Side-chain recognition between a helical minibinder and a DUF4268 protein

The target was a DUF4268 domain-containing protein from Bacteroidota, possibly a single domain of it: MYTKQEASAVRQKFWTAFGKYMQPVPSITGQKINWINYKTGVKGISFKMNADKNVAFVAIEIALQNEKSQQIFYEVFNNFKKYFNVIVGGNWIWEAKSLLENGTICSRIYLELKPINIFKESDWPLLITFFKTNIIAIDIFWSEYKSAFDTDSIL

The starting design was a 68-residue minibinder: MSKKERKKIIKKIKESIDLLKELGEKFIKKIKDNADDDDPEIKKLIPKVYGKMIIFFLERLIRYLKKL

Predicted structure:
């Protein structure tokens, strides 16, 4: 069992290793990007990757202060579901309302890998492959469909 | 362009038209369902988000039409 400090150090080691692994991989547009801190360019939409001692996930999170605004964004996003499934694949879960650990409610579109343990280095090759495959596929989807969500360019 | 390629483009055009009709109906319904909402940001947001989505797919349909 790890202390809080030891657990934090192992997580940091993992994300450093993943970052190095992804460094030579450009976005589909050919640009060098930060895969761990992905900039979607759309307020309220973020891409998340996380893992703990039992499960890992890749998620698209839709989080706005106004819950009605958030649900409107989620409803629009739902109209892209078949295009998402074609490009990204997998059995993704689409949740209109999901309670995060910090007590906020967001909309989530996510895929889980389980069992997986970030504190077990023998699991790291599978975990890295899971994150890489899915975040690259999301980048492809996003490069094609991002402009449908850029509300600042309307009018 | 081959006859096979033309048939694929025509199929995509038909699918795009059907999608745009469906999205337009969803947009009208969303406007109606929120007509009495007191929050001006919601009233402003709905046409921004649905309109952007509809314009996106309309532009895609136009690209298919130009390929014929």
């Amino acid at each position: 069992m790890y202390t809080k400090q030891e657990a934090s150090a192992v997580r940091q080691k993992f994300w450093t290793a993943f970052g190095k692994y992804m460094q030579p991989v450009p976005s589909i547009t050919g640009q060098k990007i930060n895969w761990i801190n992905y900039k979607t360019g759309v307020k309220g939409i973020s891409f998340k990757m996380n893992a703990d001692k039992n499960v890992a996930f890749v998620a698209i999170e839709i989080a706005l202060q106004n819950e009605k605004s958030q649900q409107i964004f989620y409803e629009v996003f739902n109209n892209f579901k078949k295009y998402f499934n074609v490009i990204v694949g997998g059995n993704w879960i689409w949740e209109a309302k999901s309670l995060l650990e910090n007590g906020t409610i967001c909309s989530r579109i996510y895929l889980e890998l389980k069992p997986i343990n970030i504190f077990k280095e023998s699991d790291w090759p599978l975990l890295i492959t899971f994150f890489k495959t899915n975040i690259i596929a999301i980048d492809i989807f996003w490069s094609e469909y991002k402009s449908a969500f850029d509300t600042d360019s309307i009018l | 362009m081959s006859k096979k390629e033309r048939k694929k483009i025509i199929k995509k055009i038909k699918e795009s038209i059907d999608l745009l009709k469906e999205l337009g109906e969803k947009f009208i319904k969303k406007i109606k369902d929120n007509a009495d909402d007191d929050d001006p940001e919601i009233k402003k947001l709905i046409p921004k988000v649905y309109g952007k989505m509809i314009i996106f797919f309309l532009e895609r349909l136009i690209r298919y039409l130009k390929k014929l």

The site comprised a helical stretch of the target from K68 to Y83, a second segment around Y145 and A148, and adjoining loops. The binder laid its second helix across both, with its first helix and connecting loop alongside. All structures and binding outcomes described here were predicted by computation, not measured.

The first variant, I42F+L45V+F57Y+R60Q, altered the second helix. Binder I42 and L45 had rested against target S69 and I72, F57 against F80 and Y83, and R60 had formed a salt bridge with E144. It was strongly disfavored by the calculation and was dropped. No reliable complex emerged, and no single substitution could be blamed.

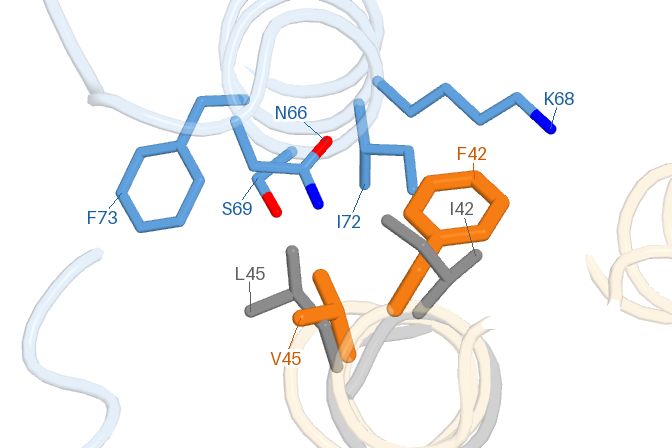
I42F and L45V overlaid on the earlier pose near target S69 and I72, with old side chains gray, new ones orange and target residues blue. Only one of the repeated predictions is pictured each time, with dashes for its possible hydrogen bonds; a bond that most other predictions lack is treated as absent in the text.

M53Q replaced a methionine lying against target V76, N79 and F80. The variant was predicted to bind more weakly than the starting design. Glutamine still touched V76 and F80 and hydrogen-bonded to N79, but binder Y50 lost V76. The bond may not have repaid the cost of placing an amide among nonpolar groups.

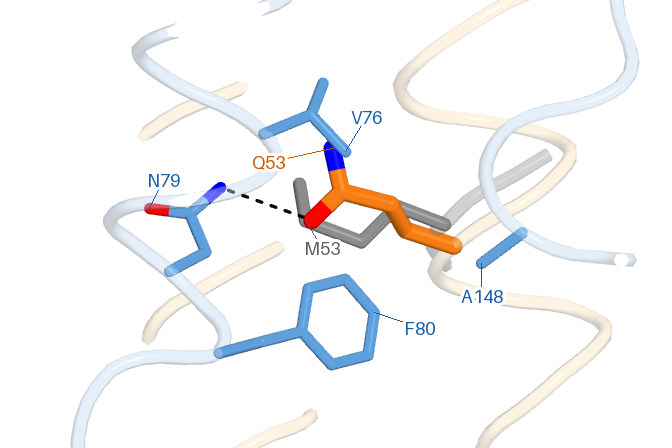
M53Q beside target V76, N79 and F80.

V49P changed a mid-helix valine that met target F73 and V76. It was expected to reduce affinity sharply. The binder could not be placed with confidence, probably because proline, lacking a backbone amide hydrogen, disrupted the helix.

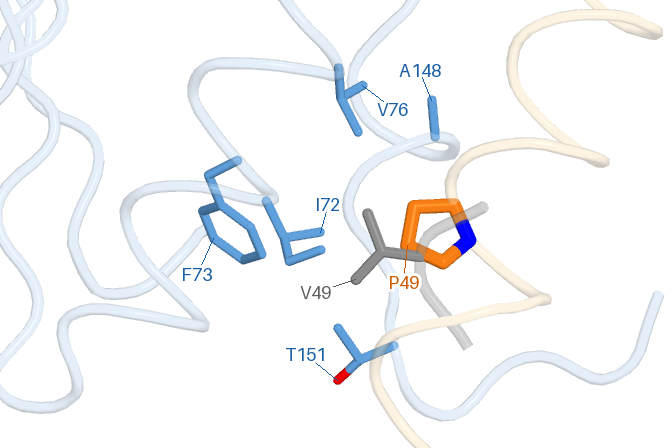
V49P near target F73 and V76.

K48R exchanged a lysine touching target I154 for another cation. It underperformed in silico, so the starting design stood. Arginine met L155 instead, and binder N34 gained a hydrogen bond to K68; these contacts did not explain the decline.

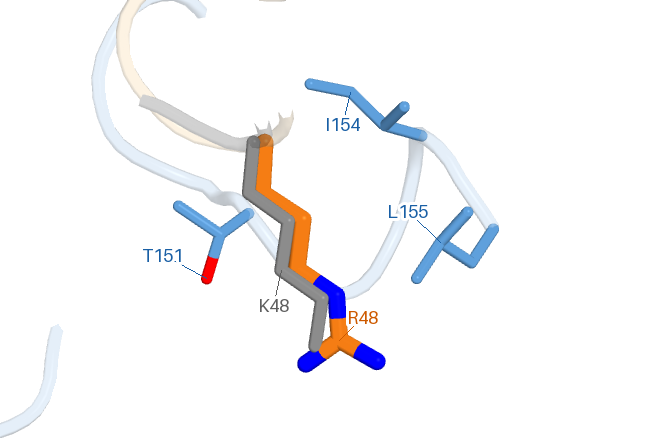
K48R near target I154 and L155.

L45F put an aromatic ring where leucine had touched target S69 and I72. It was expected to enhance affinity and became the best design so far. Phenylalanine kept those partners and also reached L64 and F73, apparently filling a hydrophobic recess more completely. Binder K48 and V49 also gained contact with T151, and N34 bonded to K68.

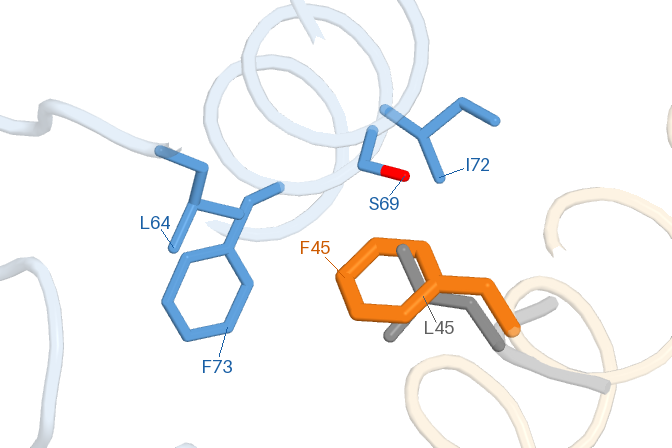
L45F among target L64, S69, I72 and F73.

D39E+E41I+I42P+F45M came next. Binder D39 had grazed target N66, E41 had hydrogen-bonded to it, I42 had met K68, S69 and I72, and F45 had occupied the recess. The variant underperformed badly against the L45F design and was discarded. The binder shifted: E39 had no stable partner, I41 moved to E75, and P42 and M45 only brushed the target. Proline and the missing ring were both plausible causes.

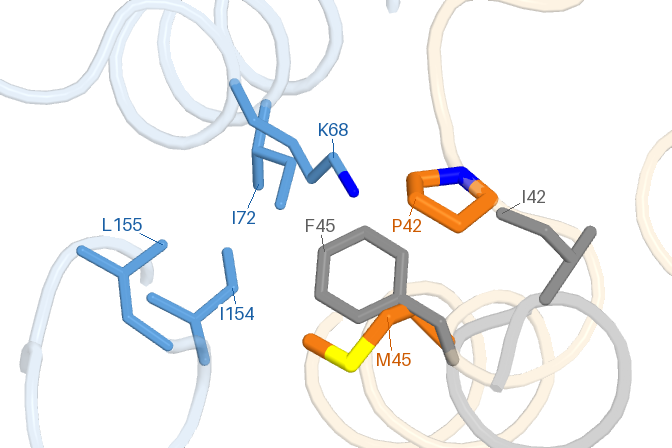
F45M and I42P near target K68, I72, I154 and L155, with the old binder overlaid on the new pose.

L19F+K52R+M53Q+F57M involved both helices. Binder L19 had skimmed target Y83, K52 had touched A148, D150 and the S153 backbone, M53 had met V76, N79 and F80, and F57 had lain against F80 and Y83. The calculation favored this variant, and all four substitutions were carried forward with F45. F19 spread across N79, F80 and Y83, while M57 retained only F80. R52 hydrogen-bonded to the S147 backbone and Q53 to the V76 backbone. Since M53Q alone had been disfavored, either its new surroundings suited it or the other substitutions outweighed it.

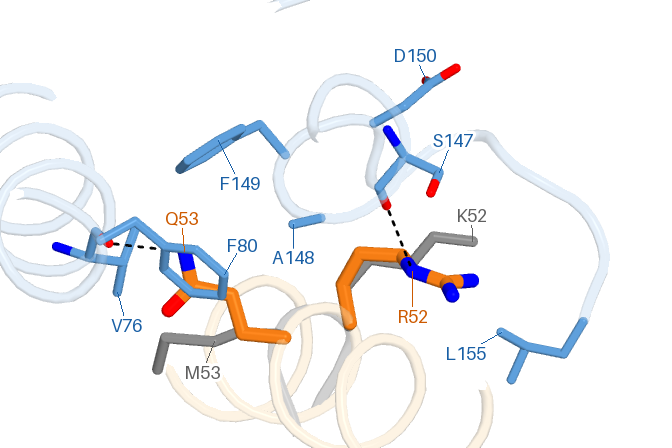
K52R and M53Q near target V76, F80, S147, A148 and D150.

I46D introduced a charge where isoleucine had touched target I72. Predicted binding was far weaker than for the best design so far, and no credible complex formed. Stripping water from a carboxylate beside a hydrocarbon side chain was probably too costly, and aspartate also suits helices poorly.

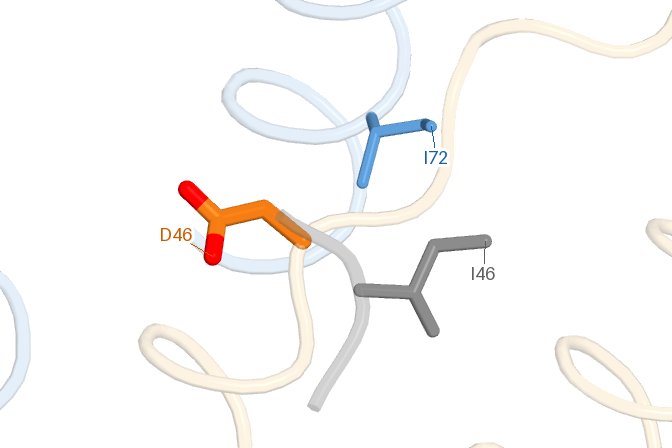
I46D overlaid on the earlier pose beside target I72.

N34Y replaced a first-helix asparagine that hydrogen-bonded to target K68. Predicted affinity was essentially unchanged, and the substitution was not kept. Tyrosine leaned on I72 while binder Q53 lost A148, suggesting that gains and losses balanced.

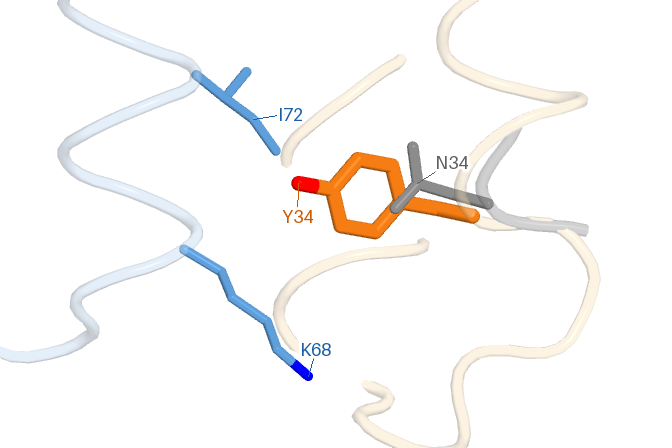
N34Y near target K68 and I72.

R60K shortened the side chain that paired with target E144 and both bonded to and rested on Y145. The calculation showed no real preference, so arginine stayed. Lysine preserved the salt bridge and hydrogen bond, which seemed to matter more than the lost packing against Y145.

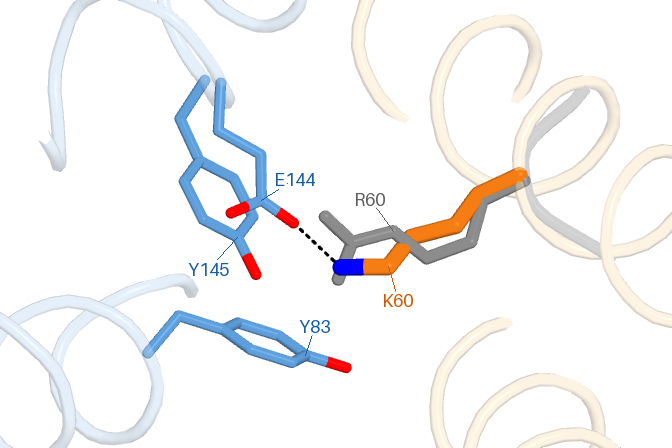
R60K beside target E144 and Y145.

M57K placed a cation where methionine had touched target F80. The variant was expected to reduce affinity greatly and was rejected. Lysine kept F80 and hydrogen-bonded to Y83, yet binder R60 lost Y145 and L23 lost N79. A charge between these aromatic rings and the nearby R60 likely unsettled the interface.

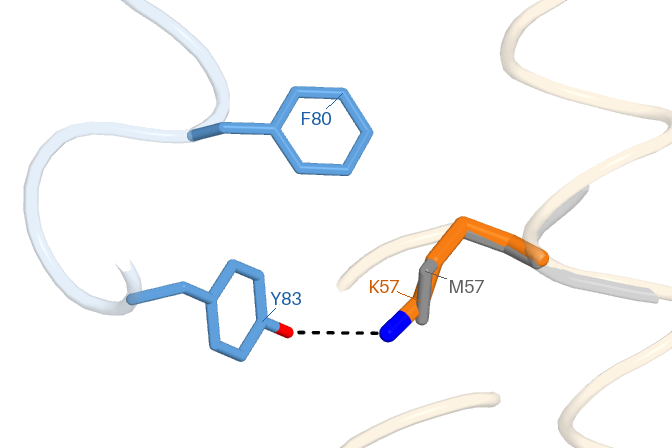
M57K beside target F80 and Y83.

F56T removed a ring lying among target F80, Y145, S147 and A148. It was disfavored relative to the best design so far. Threonine hydrogen-bonded to S147 and the A148 backbone but reached neither aromatic residue. The polar bonds apparently could not replace the lost nonpolar packing.

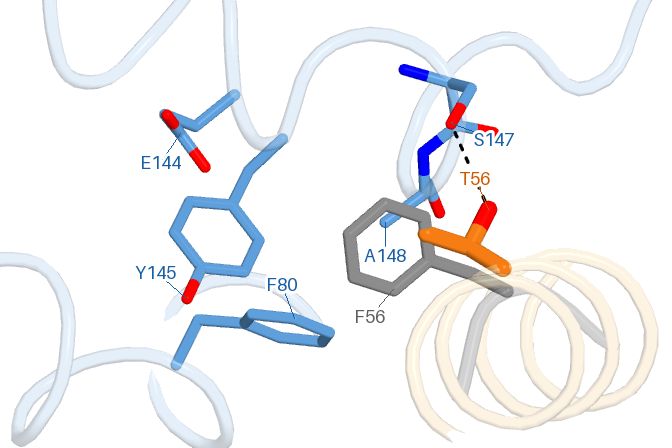
F56T among target F80, Y145, S147 and A148.

In I42E+K48L+Y50V+I55K, the outgoing binder residues had distinct partners: I42 met target K68, S69 and I72, K48 formed a salt bridge with D152, Y50 touched V76, and I55 touched L155. This combination fell far short in silico and yielded no dependable structure. Charges at two hydrophobic contacts may have contributed, as may the loss of the salt bridge.

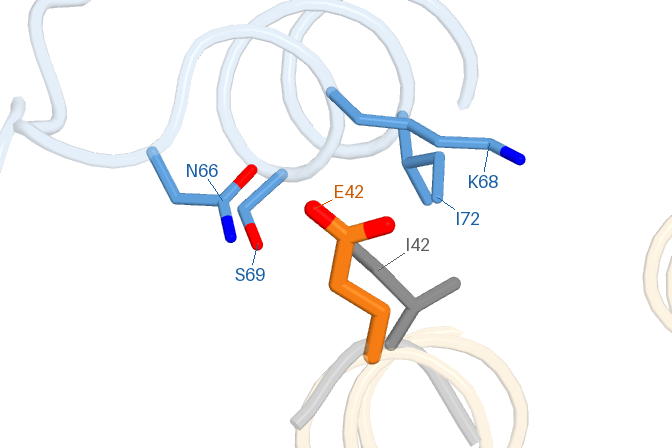
I42E overlaid on the earlier pose near target K68, S69 and I72.

D37S removed the binder loop's salt bridge with target K68. The variant performed about equally in silico and was not adopted. Serine found no lasting partner, while binder R52 gained a bond to the S153 backbone. The ion pair, probably exposed to water, appeared dispensable.

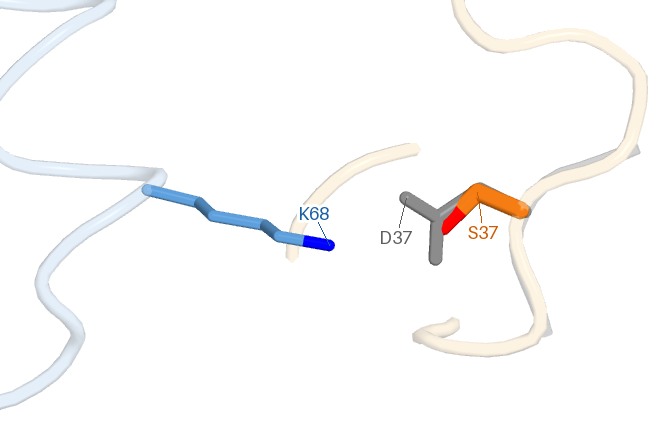
D37S near target K68.

F45L+Y50R+F56Y+R60K changed the binder's contacts with the target's L64 and F73 recess, V76, the F80 and Y145 rings, and E144, respectively. It was predicted to bind much more weakly, with no trustworthy placement, and was set aside. R60K alone had been neutral, and leucine at position 45 had been poorer but still allowed a complex, so Y50R, F56Y or the combination may have caused the collapse.

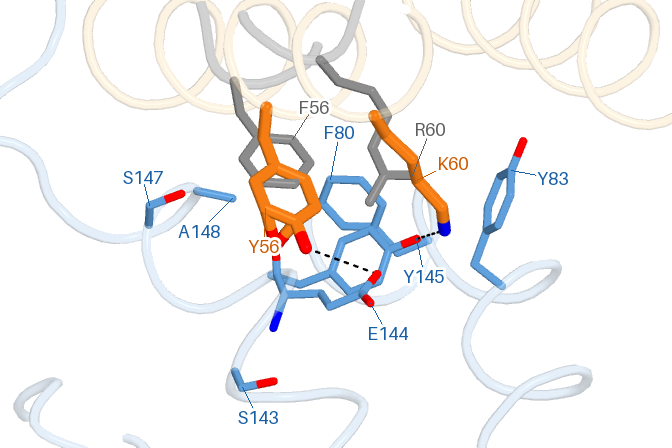
F56Y and R60K near target F80, E144 and Y145.

D37N+I42F+Y50N+M57L altered the binder's salt bridge with target K68 and its contacts with I72, V76 and F80, respectively. The calculation heavily disfavored it, leaving the binding mode unresolved. Every variant changing I42 or Y50 had fared very poorly, though neither position was ever changed alone.

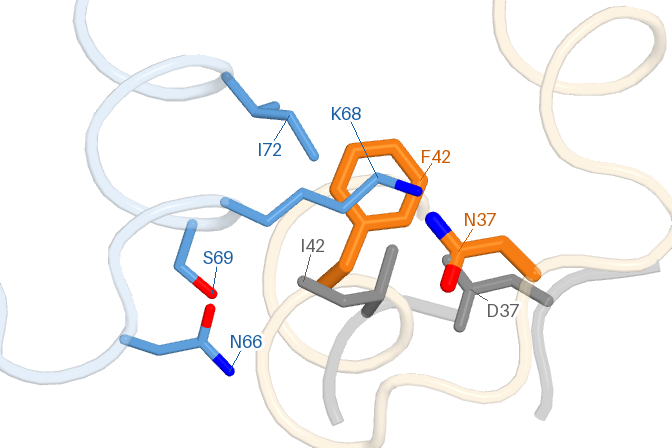
I42F and D37N overlaid on the earlier pose near target K68, S69 and I72.

The best design overall was L19F+L45F+K52R+M53Q+F57M, which had a confidently modelled interface and was predicted to bind far more tightly than the start: MSKKERKKIIKKIKESIDFLKELGEKFIKKIKDNADDDDPEIKKFIPKVYGRQIIFMLERLIRYLKKL

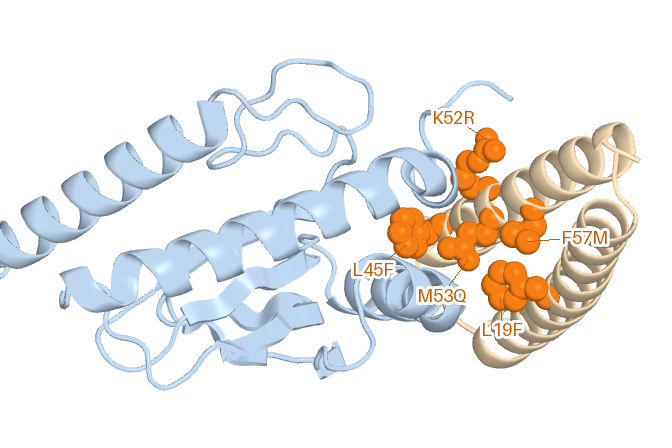
The final complex, with the target pale blue, the binder pale orange and the substituted side chains as orange spheres.

For this target, the predictions favored an unbroken second helix with a largely hydrophobic face. At binder position 45 they preferred phenylalanine, reaching target L64 and F73. They supported nonpolar residues at 46 against I72 and at 57 against F80, valine over proline at 49, and a ring at 56 between F80 and Y145. Keeping I42 and Y50 looked prudent, on evidence from combined substitutions only, and F19, R52, Q53 and M57 were favored only as a set.

The polar rim was more forgiving in the calculations: either cation served at binder position 60 opposite target E144, and the bonds from N34 and D37 to K68 were individually expendable, although lysine was preferred to arginine at 48. The predictions argued against proline in the binding helix, charges at hydrophobic contacts, and giving up aromatic packing for extra hydrogen bonds.